# Reshaping a nanobody against a RelE/ParE family toxin

Our target was a type II toxin-antitoxin system RelE/ParE family toxin: MTPKKGLVARPLKSSEFAIEHVTSQAVTGWRDIVATQKSSAADAWNRLTKAPNQSDPKCHQLKGQLATIVRDGVEHDQWQYELSGGARIWFYIEGGTVKIVHVFTRHPNQTK

Our starting binder was this nanobody, numbered sequentially along its chain: EVQLVESGGGLVQAGGSLRLSCVASGIITSSRLMAWYRQPPGNERDWVATISRGHTFYADSVKGRFTVSRDNAKNTLYLQMNSLEPEDTATYYCWDLATDIWGQGTLVTVSS

Predicted complex (target, then binder):
């Protein structure tokens, strides 16, 4: 019964997007945000699972030459989500999944 | 395959300058997103600067002091570091988003 105790993960609705880290930087950056900005991370997760492709001040496709990103020879629309603490997530959407490619975290030394 | 090799690290006095290089041993185009990260002793790897096409982005802690640039003819990414302070002491890594490859790092030590 040891694996039966623990935190209960939030399930996704069939209409919601999965989230996947597709670079080693994204894995580390996401873990840092979850550890240091729990409420903002939860807001980001809820937004990215529900409506990652709806533009507003916090979540939008990047502009100009940043509007696309190439991975494995495939060009994708590049989006940004801005967290309340100034951290930023760059991602693209593929096959019902949000693919996180780069996480800009806030370093504690920035508050000197 | 891409391999990244950083160089130019060393010991420098506070207020000094240093230029880091990251030489790629594969095909690197001007359109690729590449970044510098640093890992201070005993700490996590922190974002420093990103270059994507001609656009550059900086962490608040280095903005105005550090400049990222790229020489496509030499397949080399640079980080010019001015007005160095002891808190800039770290191992500096370059990273290529498209391949998710990191260099081995180059140590920068800033003495007071």
């Amino acid at each position: 019964m040891t694996p039966k105790k623990g935190l209960v993960a939030r399930p996704l609705k069939s209409s919601e997007f999965a989230i996947e880290h597709v670079t080693s930087q994204a894995v580390t950056g996401w873990r840092d945000i979850v550890a240091t900005q729990k409420s903002s991370a939860a807001d980001a997760w809820n937004r990215l699972t529900k409506a990652p492709n709806q533009s507003d001040p916090k979540c939008h496709q990047l502009k100009g030459q940043l509007a696309t990103i190439v991975r494995d020879g495939v060009e994708h629309d590049q989006w940004q989500y801005e967290l309340s603490g100034g951290a930023r997530i760059w991602f693209y959407i593929e096959g019902g999944t949000v693919k996180i490619v780069h996480v800009f975290t806030r370093h504690p030394n920035q508050t000197k | 395959e891409v391999q990244l090799v950083e160089s130019g690290g060393g010991l420098v006095q506070a207020g000094g300058s240093l230029r880091l290089s990251c030489v790629a041993s594969g095909i690197i185009t001007s359109s690729r997103l590449m970044a510098w990260y640093r890992q201070p002793p005993g700490n996590e790897r922190d974002w420093v600067a990103t270059i994507s096409r001609g656009h550059t982005f900086y962490a608040d802690s280095v903005k105005g002091r550090f400049t990222v640039s790229r020489d496509n003819a030499k397949n080399t990414l640079y980080l010019q570091m001015n007005s160095l302070e002891p808190e800039d002491t770290a191992t500096y890594y370059c990273w290529d988003l498209a391949t998710d490859i990191w260099g081995q790092g180059t140590l920068v030590t800033v003495s007071s």

Every structure and every effect on binding was a computed prediction rather than a measurement.

## 1. L33F + G54Y + L97T

For L33F + G54Y + L97T, the prediction was worse binding. The binder's Leu33 had rested against target Trp90, its Leu97 against target Ile69, Arg71 and Val101, and its Gly54 had grazed target Gln65. The variant could not be placed reliably on the toxin, so we couldn't trace the loss to one mutation. The starting design stayed.

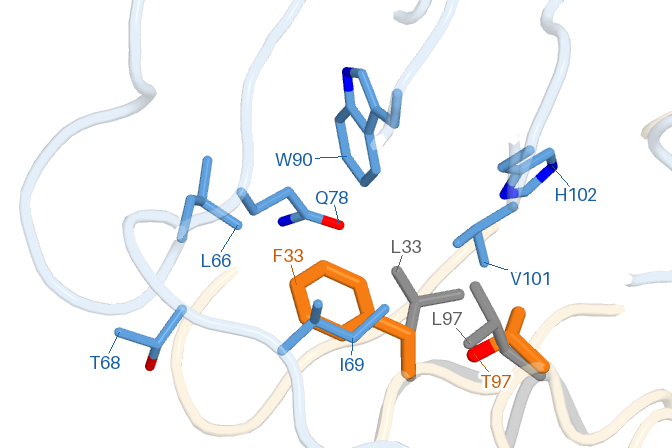
L97T and L33F near target Ile69, Trp90 and Val101, with old side chains gray, new ones orange and target residues blue. Each close-up shows one of several predicted models, with close polar atoms joined by dashes; the text counts only contacts that most of the models share.

## 2. T29D

The call for T29D was that predicted binding stayed about flat. Neither threonine nor aspartate at this CDR1 position held a lasting contact with the toxin, so the added charge probably had no partner. We kept threonine.

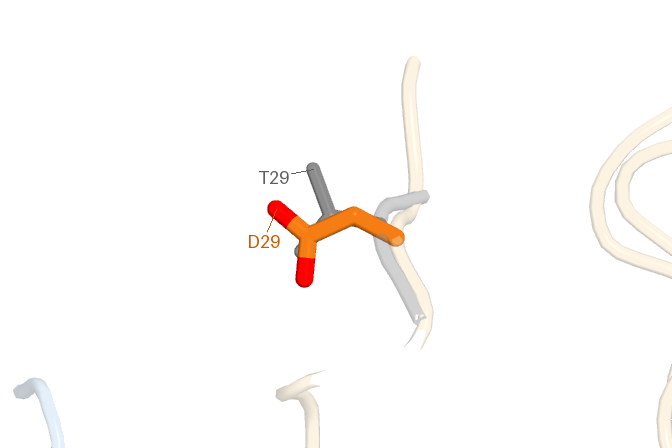
T29D, with no target residue close enough to draw.

## 3. L33K + D100E

With L33K + D100E in place, the binder was predicted to underperform the running best. Its Asp100, in CDR3, had sat against target Thr23 and hydrogen-bonded to both backbone and side chain of target Ser24. No dependable complex emerged. Glutamate may have been too long for those bonds, or lysine's charge unwelcome beside target Trp90.

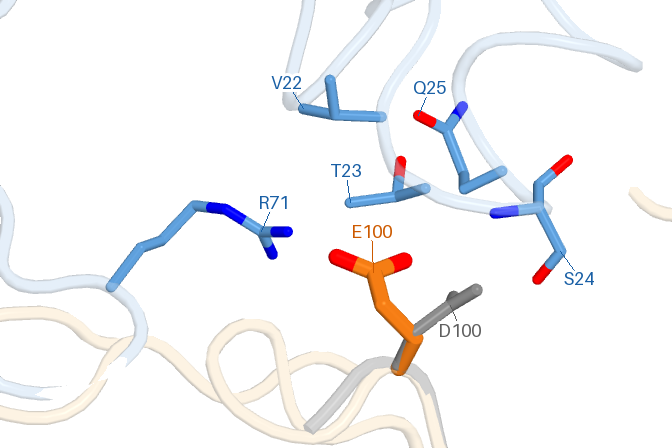
D100E near target Thr23 and Ser24, with the variant laid onto the earlier design's pose.

## 4. H55L + A98G

H55L + A98G made the nanobody bind better, as modelled. In CDR2, His55 had leaned on target Leu66, whereas leucine reached target Gln65 as well, and a nonpolar side chain plausibly suited that patch. The hydrogen bonding to Gln65 passed from binder Arg53 to the backbone of binder Gly54. Position 98 only skimmed the toxin either way, but credit couldn't be divided. Both mutations went forward.

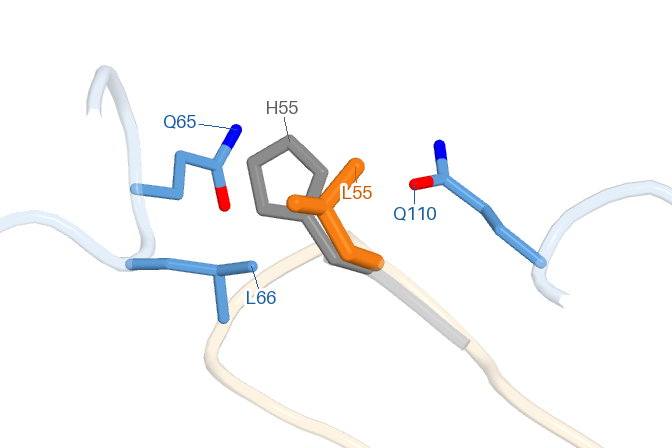
H55L beside target Gln65, Leu66 and Gln110.

## 5. G54S + L97E + G98A

G54S + L97E + G98A drew a prediction of weaker binding. The backbone of binder Gly54 had bonded to target Gln65, and binder Leu97 had nestled among target Ile69, Arg71, Val101 and His102. Burying a carboxylate there may have been costly, even near an arginine, though the variant's placement was too uncertain to tell.

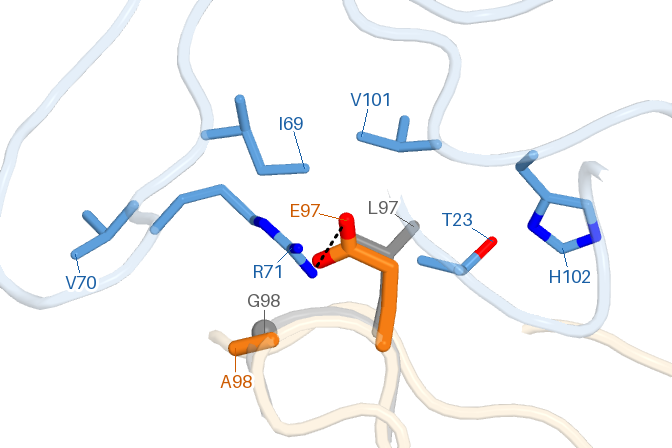
L97E and G98A near target Ile69, Arg71 and Val101.

## 6. S52V

The call for S52V was that predicted binding went up. Serine at this CDR2 position had hardly reached target Gln65 and Leu66, while valine settled against Leu66. Binder Arg53 also regained its bond to the Gln65 backbone. Here we could credit a single mutation, probably for extending the nonpolar contact, and we kept it.

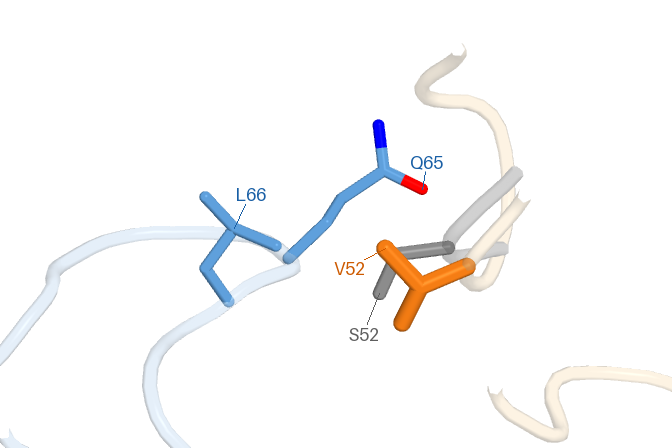
S52V beside target Gln65 and Leu66.

## 7. T50I + D100S

With T50I + D100S, the binder fell behind the running best in the prediction. Its Ser100 bonded to target Arg71 but gave up aspartate's hold on target Thr23 and Ser24, and binder Tyr37 and Trp95 lost contacts with target Gln25. Those losses apparently outweighed new packing of binder Ile50 against target His102 and a salt bridge from binder Asp60 to target Arg106.

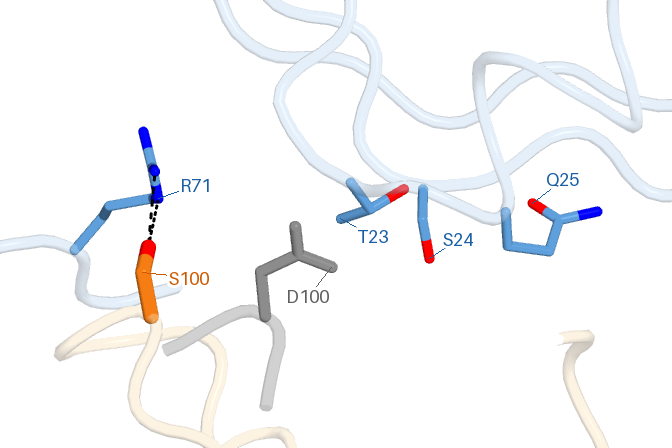
D100S near target Thr23, Ser24, Gln25 and Arg71.

## 8. T50I + A59Y

T50I + A59Y left the nanobody's expected binding about the same. Both CDR2 positions had been marginal; now Ile50 met target Phe104, and Tyr59 lay against target Arg106 and hydrogen-bonded to it. But binder Tyr37 lost its bond to target Gln25, and binder Phe57 left target Trp90. Gains and losses perhaps cancelled, and neither mutation was kept.

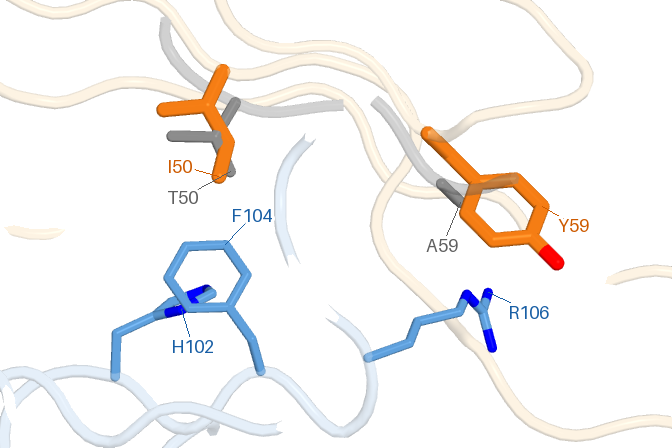
T50I and A59Y near target His102, Phe104 and Arg106.

## 9. T56H + G98M + D100Y

For T56H + G98M + D100Y, the prediction was far worse binding. Binder Thr56 had bonded to the backbone of target Thr111, binder Gly98 had brushed target Val70 through Asp72, and binder Asp100 had held target Ser24. All three grew, and no trustworthy arrangement was found. Crowding or lost hydrogen bonds could have been responsible.

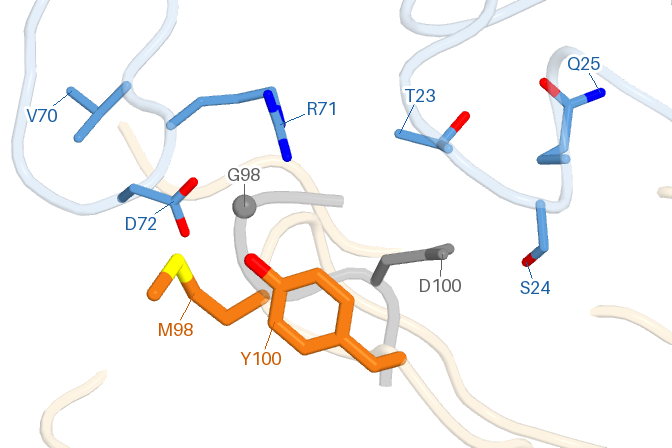
D100Y and G98M near target Ser24 and Arg71, with the variant laid onto the earlier design's pose.

## 10. L33E + G54A + L97F

The call for L33E + G54A + L97F was a steep drop in predicted binding. Between them, the binder's two leucines had covered target Ile69, Trp90 and Val101, while its Gly54 backbone bonded to target Gln65. Without a credible new complex, we could only suspect that a charge or a bulky ring fitted that hydrophobic surface poorly.

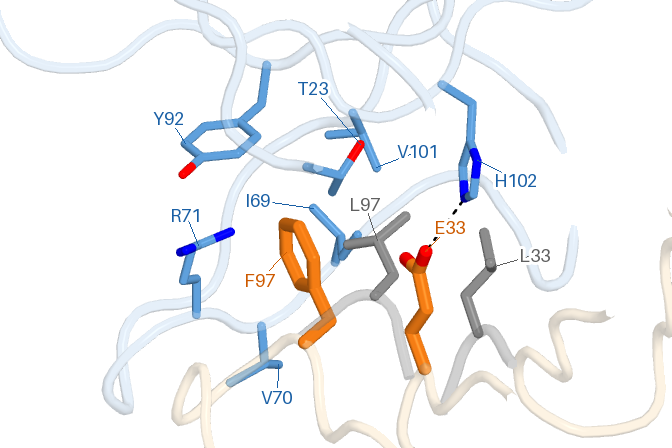
L97F and L33E near target Ile69, Tyr92 and Val101.

## 11. L55G + L97Y

Carrying L55G + L97Y, the binder was predicted to fall far short of the running best. Glycine removed the side chain that had touched target Gln65 and Leu66, and tyrosine put a large ring where leucine had met target Ile69 and Val101. Either might have hurt; the new contacts couldn't be assigned.

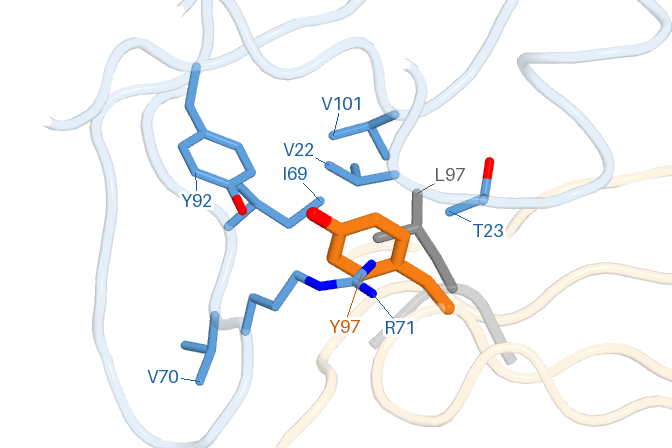
L97Y near target Ile69, Arg71 and Val101.

## 12. G54T + Y58K + T99A

G54T + Y58K + T99A improved the nanobody's computed binding. Its Thr54 kept the backbone bond to target Gln65 and added one through its hydroxyl. Binder Lys58, like tyrosine, paired backbone to backbone with target Asn109 and lay against target Thr111, though another bond to Asn109 went. Position 99 stayed unengaged. The hydroxyl was a plausible cause, but was never tested alone. All three went forward.

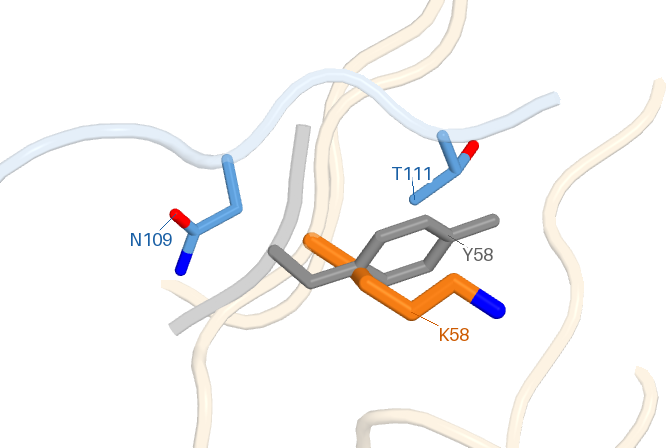
Y58K beside target Asn109 and Thr111.

## 13. W95F + G98V

W95F + G98V came back as worse in the prediction. In CDR3, Trp95 had spanned target Thr23, Gln25 and His102, whereas the smaller phenylalanine reached only Gln25. Valine at 98 traded a backbone bond with target Asp72 for one with target Arg71. The lost aromatic surface seemed the likelier problem, though valine may also have strained the loop.

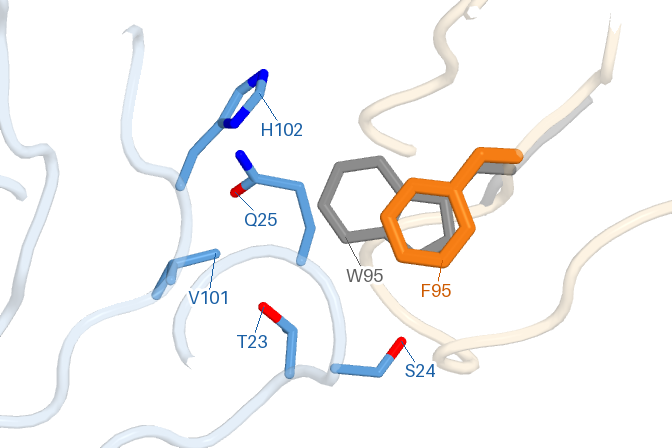
W95F near target Thr23, Gln25 and His102.

## 14. R32S + L97A

For R32S + L97A, the call was a rise in predicted binding. In CDR1, Arg32 had found no stable partner, but serine tucked against target Val70 and bonded to its backbone. Binder Ala97 gave up leucine's packing on target Ile69, Val101 and His102, while its backbone bonded to target Arg71. Elsewhere, binder Asp46 gained a salt bridge to target Arg106, although binder Glu44 neared the like-charged target Asp32. Smaller side chains may have let the surfaces settle closer, and we kept both.

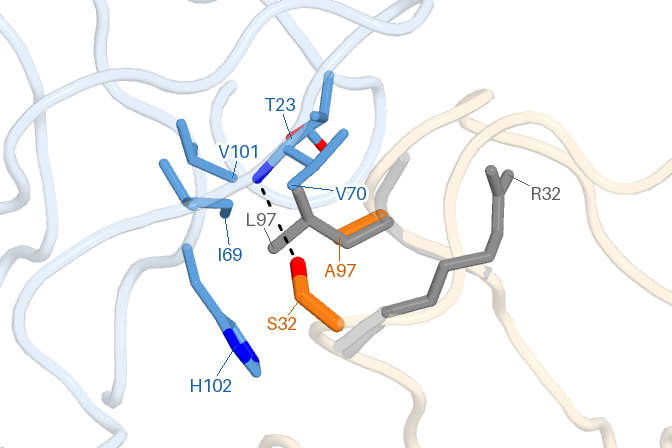
L97A and R32S near target Ile69, Val70 and Val101.

## 15. S32Q + A35K

With S32Q + A35K in place, the binder was expected to trail the running best by a wide margin. Its Ser32 had fitted against target Val70, and its Ala35 had just brushed target His102. The variant found no convincing position on the toxin, perhaps because one or both longer side chains lacked room.

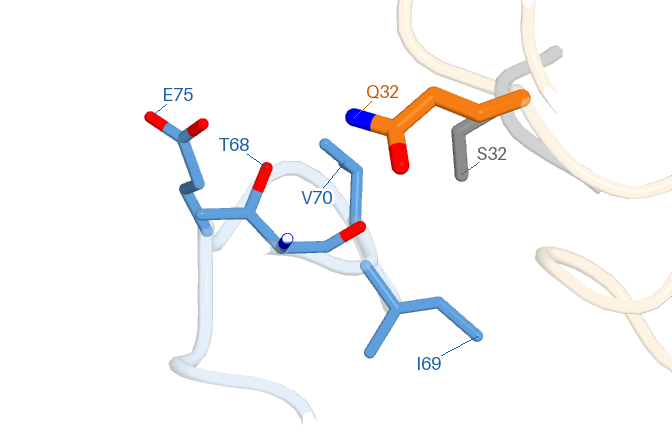
S32Q near target Thr68, Val70 and Glu75.

## 16. R53S

R53S weakened the nanobody's modelled binding. In CDR2, Arg53 had hydrogen-bonded to target Thr68 and the Gln65 backbone, and formed a salt bridge with target Glu75. Serine reached only Gln65. Since this mutation came alone, we could infer that arginine's length, charge or both mattered, and arginine stayed.

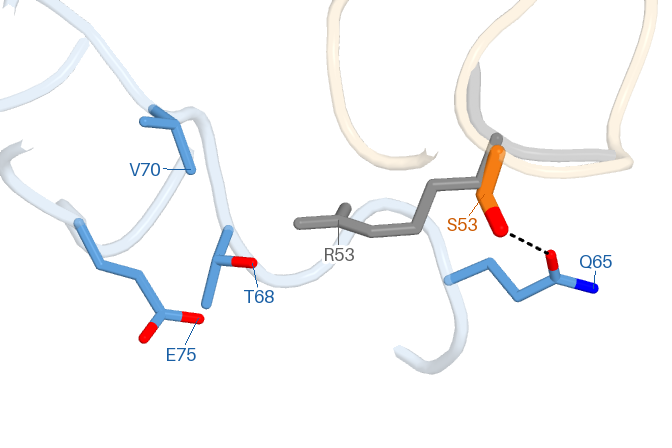
R53S near target Gln65, Thr68 and Glu75.

## 17. S30N

For S30N, the prediction was essentially no difference. In CDR1, Ser30 had touched target Val70, and asparagine kept no regular contact, which suggested that this touch contributed little. We kept serine.

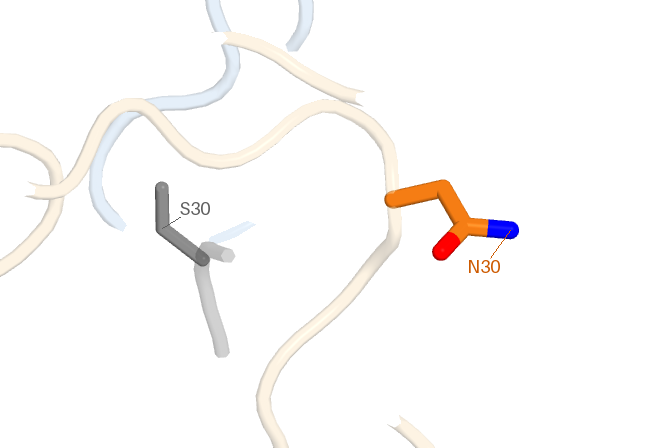
S30N, with the old binder laid onto the new pose and no target residue close enough to draw.

## What this target wanted from a binder

The overall best was variant 14, predicted to bind far better than the start. It carried R32S + S52V + G54T + H55L + Y58K + L97A + A98G + T99A.

Its sequence was: EVQLVESGGGLVQAGGSLRLSCVASGIITSSSLMAWYRQPPGNERDWVATIVRTLTFKADSVKGRFTVSRDNAKNTLYLQMNSLEPEDTATYYCWDAGADIWGQGTLVTVSS

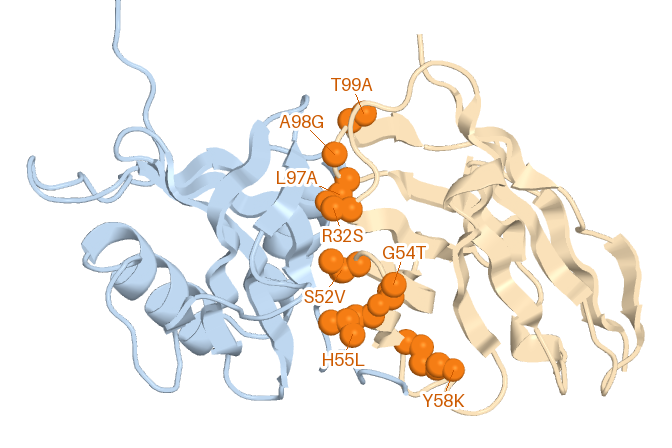
The whole final complex, with the target pale blue, the binder pale orange and side chains that differ from the start as orange spheres.

So what did the predictions favor? Around target Leu66, they favored nonpolar side chains in CDR2, most clearly Val52, alongside Leu55 and Phe57. Next door, they favored a long, positive binder Arg53 reaching target Thr68 and Glu75, with binder Thr54 offering a hydroxyl to target Gln65. Binder positions 56 and 58 paired with target Thr111 and Asn109 through their backbones.

Every running best also kept Leu33 against target Trp90, the broad Trp95 over target Thr23, Gln25 and His102, and the short, acidic Asp100 on target Ser24. Small residues at binder positions 32 and 97 were favored as a pair beside target Val70 and Arg71.

The predictions disfavored shortening binder Arg53 to serine. They also went against variants that put charge at binder position 33, rings at 97 or long side chains at 32 and 35, or that replaced Trp95 or Asp100. Those mutations all came in combinations, so each warning was less certain on its own.